Engineer: The target is large ribosomal subunit protein uL22: MTKLDTTAEVKAIARYVRMSPLKVRRVLDQIRGRSYREALIILEFMPYKACEPVLKVLRSAVANAEHNEGLEPADLVVSQAFADGGPSLRRFRPRAQGRAYQIRKPTCHITVAVAPALADN

The starting binder is a nanobody: QLQLVESGGGLVQAGGSLRLSCTASGSSYYMGWFRQGPGKEREFVAYIRTKDGSTYYADSVKGRFTISRDNAKNTLYLQMNSLKSEDTAVYYCAAAYYSNDDIVKVWGKGTRVTVSS

This is the structural model for those sequences.
């Protein structure tokens, strides 16, 4: 596979996405290492609601690369794609016998990075 | 524009098997199968990457369906095993490619699969 110019890597982050990182990682795994153009097709085929925030972050990373570094979107490859767990809103509900149980609503932070491919000699 | 021709649909009893075929008139980045059950929206079944044969399946069919492609014939297959009544649908072959900077997604006309209990 063609090497990537990691010195020209450009990323974007969406923070506090109201989704489990596990559900997002399913989508991120399919686009990691794919060209931008292939990643767009994959996101079109997959049926998951997590595709929407992933697509937004991918497009932001590509827009940053184009506008800030002058890179052509057609030359970009997804060099990193990962999700970190974000804060959960913890709620304790009092119960009989003094016990409480916790309700958690998961969040995550989505990072997508793109880099141009290096030509081999 | 890319042309897709499906075949292989029919009536089958629950627990049975069918193999769908889809012949493409040209190349594409990805090919896949979608289906639409009665009164339902079209849903994803599986896709295959043309370049290296990588596959991905919807959870509802994983382990029962197998997508494959014959590169020489430009033909996509869907082997469907252990069929359930929930698999009853019109199955559509789909392909995606770029025309200029736009994604073009083309569909076949569909082939009907009916699973009787």
């Amino acid at each position: 596979m063609t090497k990537l110019d990691t010195t020209a890597e450009v990323k974007a982050i969406a923070r506090y996405v109201r989704m489990s990182p596990l559900k997002v990682r399913r989508v991120l795994d399919q686009i990691r290492g794919r060209s931008y153009r292939e990643a767009l097709i994959i996101l079109e085929f997959m049926p998951y609601k997590a595709c929407e925030p992933v697509l937004k972050v991918l497009r932001s990373a590509v827009a940053n690369a184009e506008h800030n570094e002058g890179l052509e979107p057609a030359d970009l490859v997804v060099s990193q794609a990962f999700a970190d767990g974000g804060p959960s809103l913890r709620r304790f509900r009092p119960r009989a016998q003094g016990r409480a149980y916790q309700i958690r609503k998961p969040t995550c932070h989505i990072t997508v990075a793109v880099a141009p491919a290096l030509a081999d000699n | 524009q890319l042309q897709l021709v499906e075949s292989g649909g029919g009536l089958v009893q629950a627990g049975g098997s069918l193999r769908l075929s889809c012949t493409a008139s040209g190349s594409s980045y990805y090919m896949g199968w979608f289906r639409q059950g009665p009164g339902k929206e079209r849903e994803f079944v599986a896709y295959i990457r043309t370049k290296d044969g990588s596959t991905y399946y919807a959870d509802s069919v994983k382990g029962r369906f197998t997508i494959s492609r014959d590169n020489a014939k430009n033909t996509l297959y869907l082997q469907m095993n252990s069929l359930k009544s929930e698999d009853t649908a019109v199955y559509y072959c789909a392909a995606a490619y770029y025309s200029n900077d736009d994604i073009v997604k083309v569909w076949g006309k569909g082939t009907r699969v009916t699973v009787s209990s």

How does it sit?

Analyst: Every structure and binding effect here is a computer prediction, not a measurement. Numbering runs sequentially along each chain, without an antibody scheme.

The nanobody covers a helical patch whose hydrophobic centre is target I41, I42 and F45. Binder Y30 touches all three, and binder F34, Y47, A96 and K105 also gather around F45. At the rim, binder R49, D59 and D101 form salt bridges with target E38, R26 and R37, respectively.

Engineer: What does Y98->F do? That tyrosine lies against target R37 and I41 and hydrogen-bonds to the R37 backbone.

Analyst: The variant is about level by the score, so the starting design remains the current lead. Phenylalanine gives up the hydrogen bond but touches target R37, L40 and I41, suggesting that the hydroxyl is dispensable.

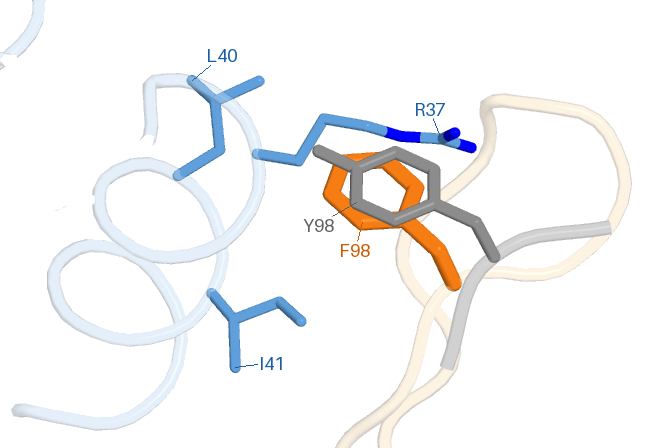
Y98->F, with the old side chain gray, the new one orange, and target R37, L40 and I41 blue. Here and below, any dashes link polar atoms that lie close in one sampled model; the discussion ignores those that don't recur across predictions.

Engineer: And A96->V/K105->Y? Both original residues rest against target F45.

Analyst: That pair is inferior by the score. Both keep F45, while V96 adds target I41 and Y105 adds target E44. The extra contacts don't explain the decline, and neither mutation can be blamed separately.

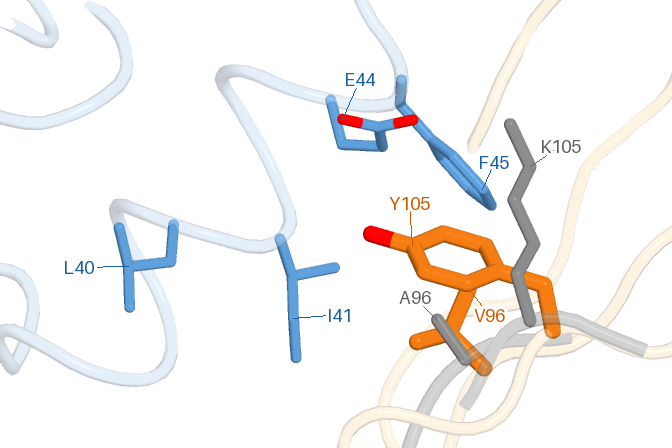
A96->V/K105->Y beside target L40, I41, E44 and F45.

Engineer: Binder R49 pairs with target E38 but lies against the similarly charged R34, and binder Y97 only grazes target I41. What about R49->W/Y97->A?

Analyst: By the score, it is inferior. W49 spreads over target R34, E38, I41 and I42, while A97 makes no lasting contact. The added packing may not repay the lost charge pair, or the binder's loop may miss its tyrosine.

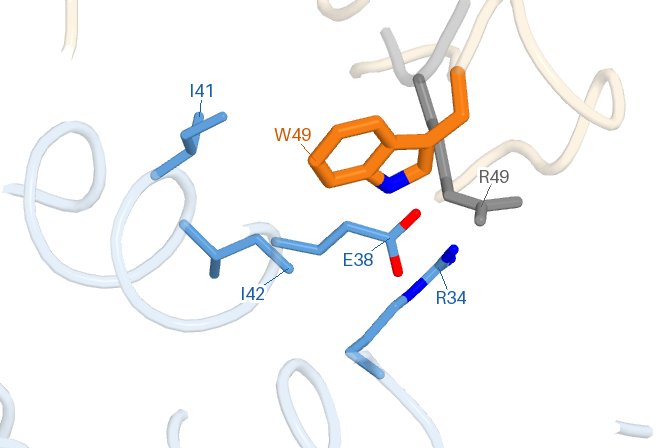
R49->W with target R34, E38, I41 and I42.

Engineer: How does Y30->D fare? The ring there touches target E38, I41, I42 and F45.

Analyst: It is inferior by the score. D30 retains only I41, the pose shifts, and target R37 loses its hydrogen bond from binder Y98 and its salt bridge with D101. A short carboxylate is probably poor cover for a hydrophobic patch bordered by a glutamate.

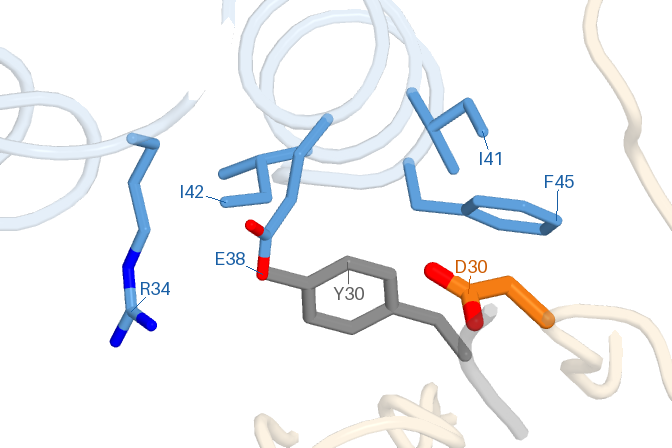
Y30->D among target R34, E38, I41, I42 and F45.

Engineer: Take Y29->D/D52->S. Binder Y29 leans on target E38 and I41, and D52 just brushes target R34.

Analyst: This variant is far inferior by the score. It has no reliable predicted placement, so its contacts are unknown. Repulsion between D29 and target E38 is plausible, though the serine could contribute.

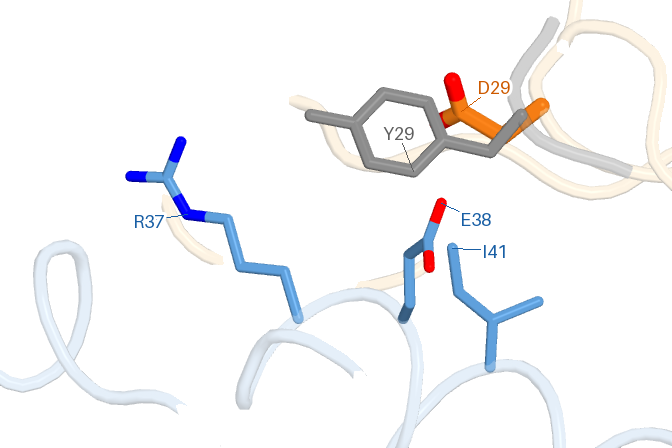
Y29->D near target R37, E38 and I41.

Engineer: What about Y98->A, at the tyrosine lying along target R37 and I41?

Analyst: Alanine is inferior by the score. It touches only R37, and binder D101 loses its salt bridge to that arginine. Since phenylalanine is tolerated, the ring seems to be what matters, covering I41 and perhaps positioning R37.

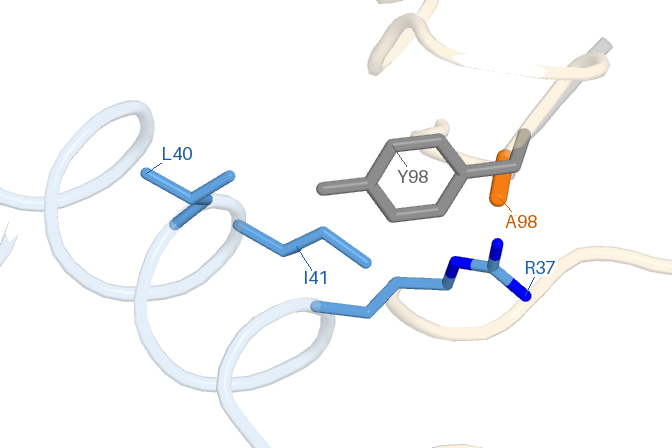
Y98->A with target R37, L40 and I41.

Engineer: Binder Y47 hydrogen-bonds to target Q30 and contacts I42 and F45, while A96 also meets F45. What happens with Y47->W/A96->R?

Analyst: The result is far inferior by the score, and no trustworthy complex emerges. Two enlarged side chains may crowd target F45, one of them bringing a charge to a hydrophobic surface.

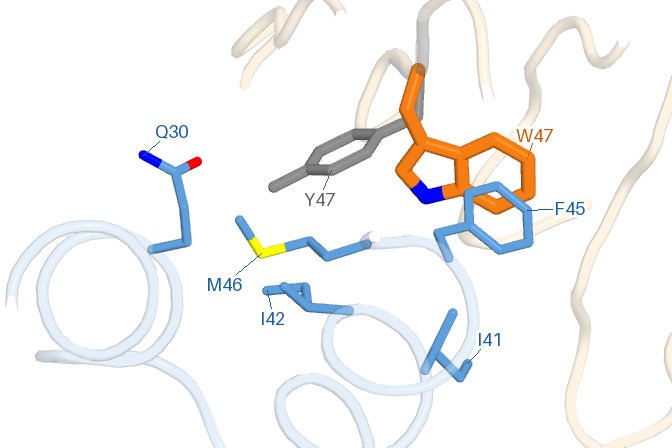
Y47->W, laid onto the earlier design's pose, with target Q30, I41, I42, F45 and M46.

Engineer: And R49->Q/D52->Q? The arginine bridges to target E38 beside R34, which the aspartate hardly reaches.

Analyst: It is inferior to the current lead by the score. Q49 hydrogen-bonds to target R34 and E38, and Q52 to R34. Neutral bonds replace a salt bridge, but a like-charge pairing disappears too, so the contacts leave the cause unclear.

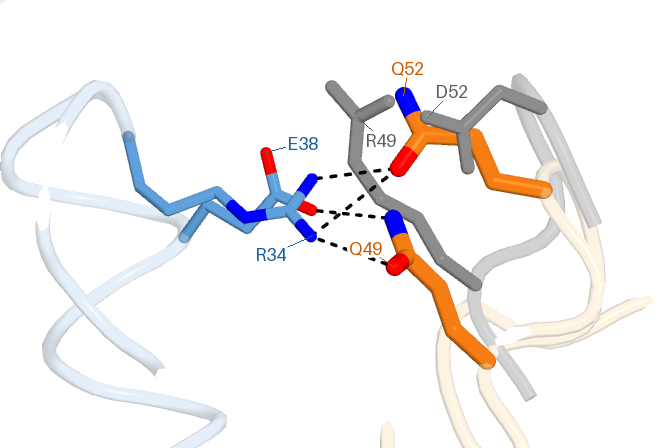
R49->Q/D52->Q facing target R34 and E38.

Engineer: What does I103->L do? The isoleucine sits against target L40 and I41.

Analyst: Leucine is superior by the score, and this variant becomes the current lead. L103 touches only I41, so added contact is not the explanation. Moving the branch away from the backbone may let the side chain settle more comfortably.

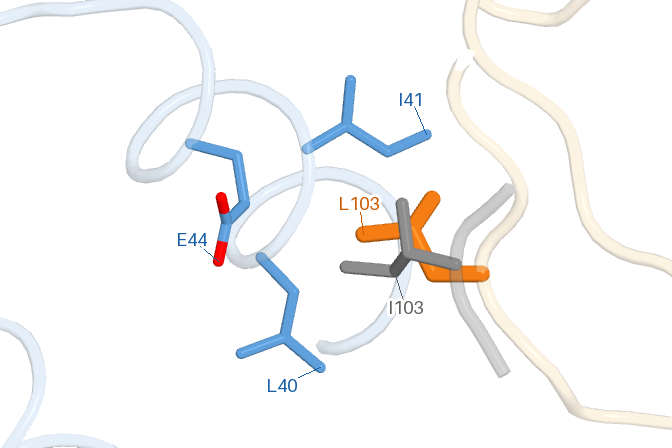
I103->L beside target L40, I41 and E44.

Engineer: On that background, consider Y47->M/A96->N. Y47 still engages target Q30, I42 and F45, and A96 now touches I41 and F45.

Analyst: By the score, the pair is far inferior. M47 contacts target F45 and M46 but loses Q30 and I42. N96 keeps F45 and hydrogen-bonds to target E44 and the I41 backbone. Those bonds may not cover the cost of removing the tyrosine and burying an amide.

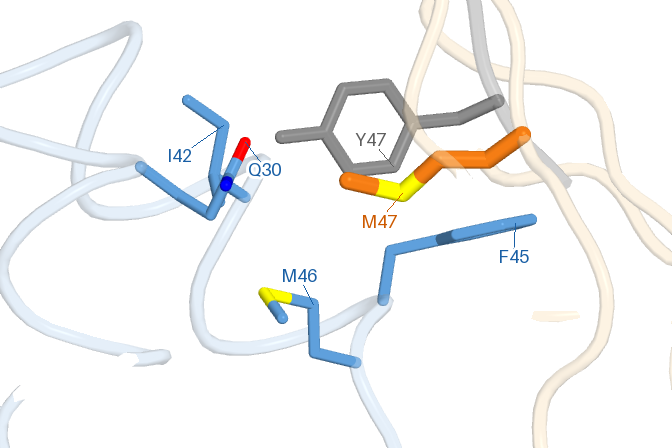
Y47->M with target Q30, I42, F45 and M46.

Engineer: How about A96->V/Y98->F? The alanine meets target I41 and F45, and the tyrosine meets R37 and I41.

Analyst: Together they are superior by the score and join L103 in the current lead. V96 adds target E44, while F98 trades the backbone hydrogen bond for contact with target L40. Fuller nonpolar coverage of the helix is a likely reason. Y98->F alone is neutral in the starting design, but that lacks L103, so valine cannot take sole credit.

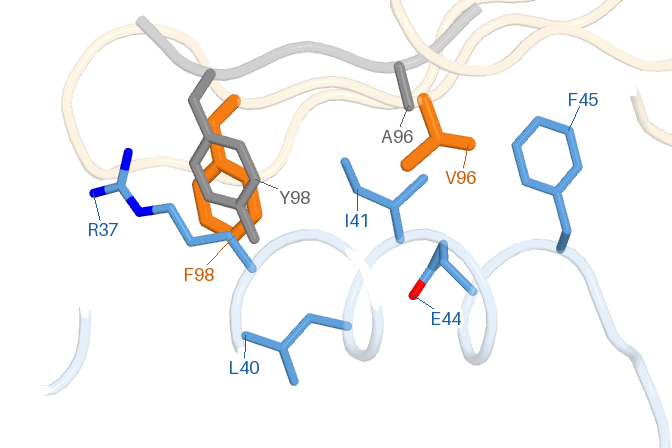
A96->V/Y98->F against target R37, L40, I41, E44 and F45.

Engineer: V96 now contacts target I41, E44 and F45, and the backbone of binder N100 hydrogen-bonds to target R37. What of V96->W/N100->E?

Analyst: That variant is inferior by the score. Both positions keep their partners, so the contacts offer little explanation. Tryptophan might fit awkwardly, or glutamate might be unfavorable next to binder D101.

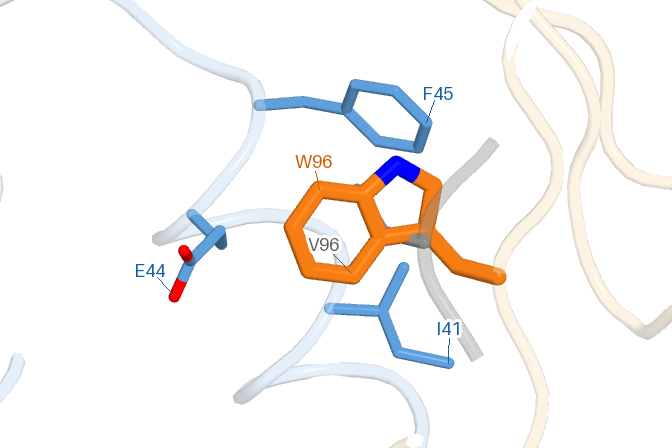
V96->W beside target I41, E44 and F45.

Engineer: And R49->N/F98->L? R49 contacts target R34 and E38, while F98 covers R37, L40 and I41.

Analyst: This combination is far inferior by the score. N49 hydrogen-bonds to E38, L98 touches only R37, and binder D101 loses its salt bridge. The pattern resembles Y98->A, again pointing to the ring, although the asparagine's share isn't isolated.

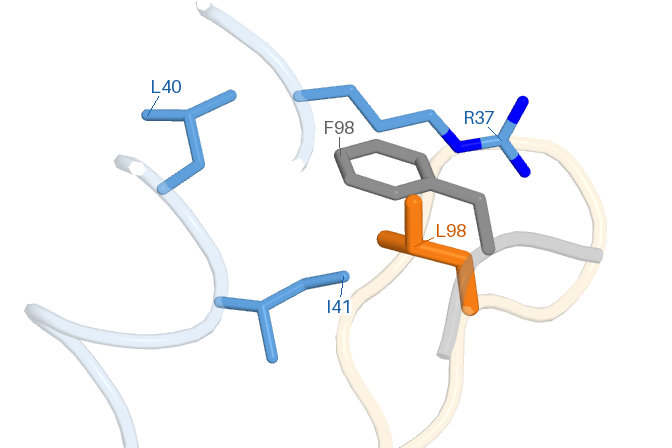
F98->L with target R37, L40 and I41.

Engineer: In the current lead, Y30 hydrogen-bonds to target E38 as well as covering I41, I42 and F45. D52 skims target R34. What does Y30->W/D52->I give?

Analyst: A variant that is far inferior by the score, with no dependable binding geometry. Tryptophan may be the wrong shape for the tyrosine's niche, and it lacks the hydroxyl. The isoleucine could also disturb its own loop.

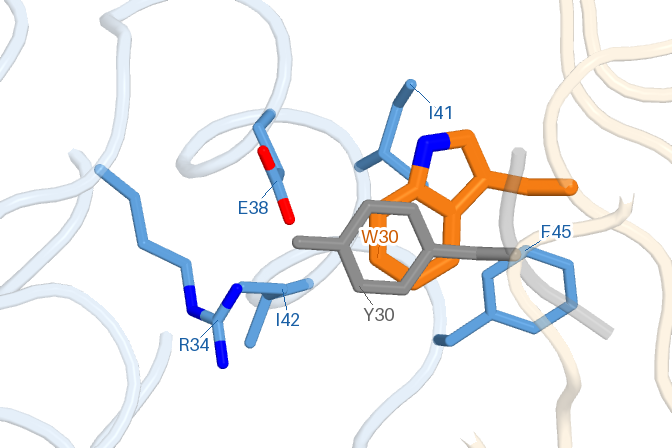
Y30->W among target R34, E38, I41, I42 and F45.

Engineer: What about Y29->H? That tyrosine no longer has a persistent target contact.

Analyst: Histidine is inferior by the score. It touches target E38 and hydrogen-bonds to it, so the contacts don't account for the result. A new hydrogen bond need not improve predicted binding.

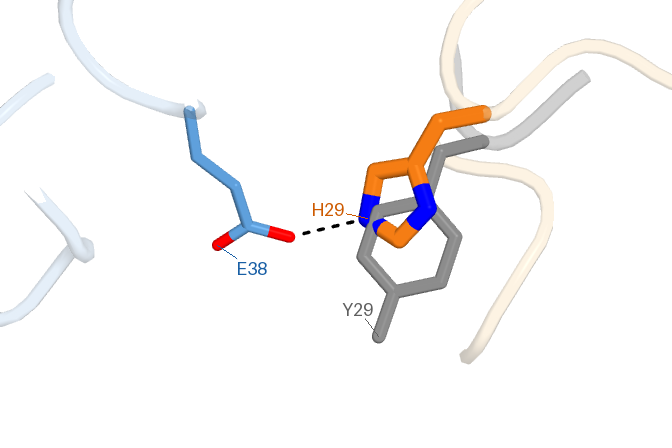
Y29->H next to target E38.

Engineer: Consider Y30->V/A94->W. Y30 spans target E38, I41, I42 and F45, whereas A94 scarcely reaches F45.

Analyst: By the score it is far inferior, and its position on the target is uncertain. Valine probably cannot match the tyrosine's reach, while tryptophan may overfill the space near F45.

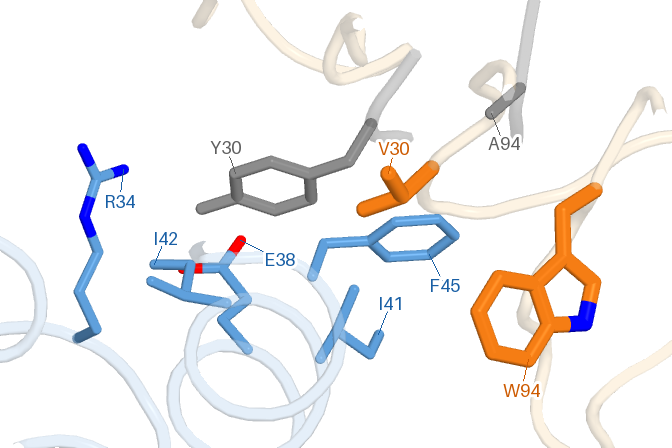
Y30->V/A94->W with target R34, E38, I41, I42 and F45.

Engineer: And Y97->R, where the tyrosine makes only glancing contact with target I41?

Analyst: That single mutation is far inferior by the score. R97 has no stable target contact, so direct interactions don't explain the drop. Y97 may support the loop carrying binder V96 and F98, which would also fit the result for the variant containing Y97->A.

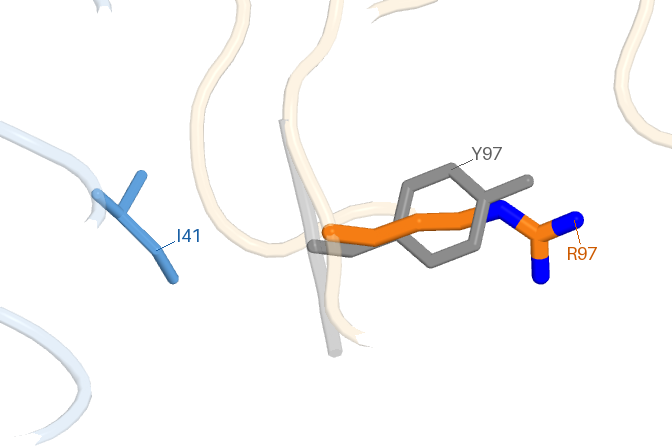
Y97->R near target I41.

Engineer: How does Y30->I/M31->V compare? Y30 holds target E38 and the hydrophobic centre, and M31 lightly brushes target F45.

Analyst: It is far inferior by the score. V31 meets F45, but I30 has no consistent partner. The binder shifts, losing its Y47 hydrogen bond to target Q30 and its R49 salt bridge to E38. Loss of the tyrosine is the likelier cause, since every variant replacing it falls behind.

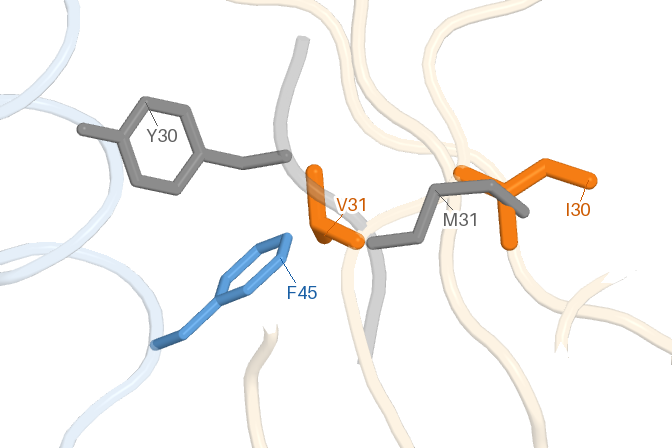
Y30->I/M31->V near target F45, with the old binder laid onto the new pose.

Engineer: What about Y29->H/R49->N? Y29 lacks a regular partner, and R49 pairs with target E38 while lying close to R34.

Analyst: The pair is superior by the score and becomes the current lead. H29 rests against E38, and N49 only grazes R34 and E38. Binder S54 and Y56 gain hydrogen bonds to target R34 and Y48, respectively. Because Y29->H alone is inferior, R49->N helps in this setting. It may relieve repulsion with R34 while histidine partners E38.

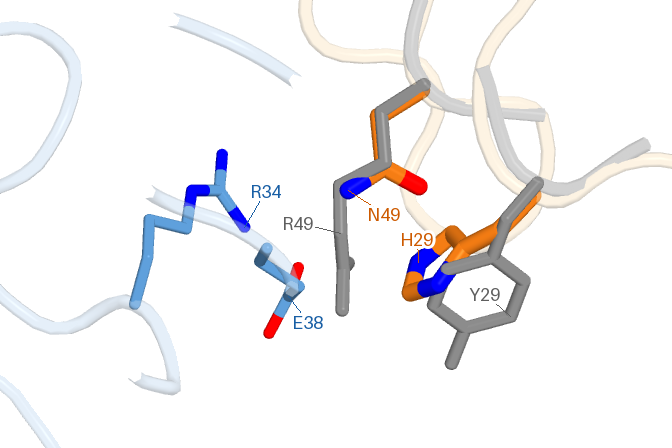
Y29->H/R49->N facing target R34 and E38.

Engineer: Which design is best overall?

Analyst: The one carrying Y29->H/R49->N/A96->V/Y98->F/I103->L. It is far superior to the start by the score, and its interface is predicted with confidence.

Its sequence is: QLQLVESGGGLVQAGGSLRLSCTASGSSHYMGWFRQGPGKEREFVAYINTKDGSTYYADSVKGRFTISRDNAKNTLYLQMNSLKSEDTAVYYCAAVYFSNDDLVKVWGKGTRVTVSS

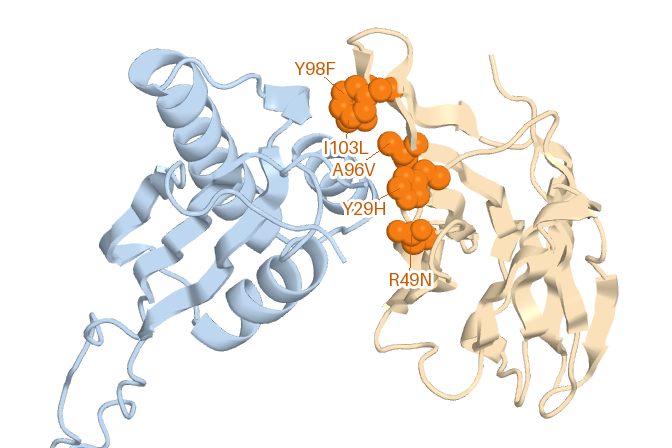
The final complex, with the target pale blue, the binder pale orange and side chains that differ from the start as orange spheres.

Engineer: What does this target want from a binder?

Analyst: The predictions favor closely fitted hydrophobic cover for target I41, I42 and F45. On the binder, that means tyrosines at 30 and 47, which also hydrogen-bond to target E38 and Q30, supported by binder F34 and F44. They also favor an aromatic ring at 98, a compact nonpolar residue such as valine at 96, and leucine at 103. Y97 appears worth keeping despite its minimal contact.

Around the rim, the best model pairs binder D52, D59 and D101 with target R34, R26 and R37, and binder K105 with target E44. Near target R34 and E38, binder H29 and N49 are favored as a pair.

The predictions argue against replacing binder Y30, Y47 or Y97, removing the ring at 98, or putting bulky or polar residues at 96. Tryptophan at 94 and aspartate at 29 also look risky, though these warnings, like those for 47 and 96, rest only on paired mutations.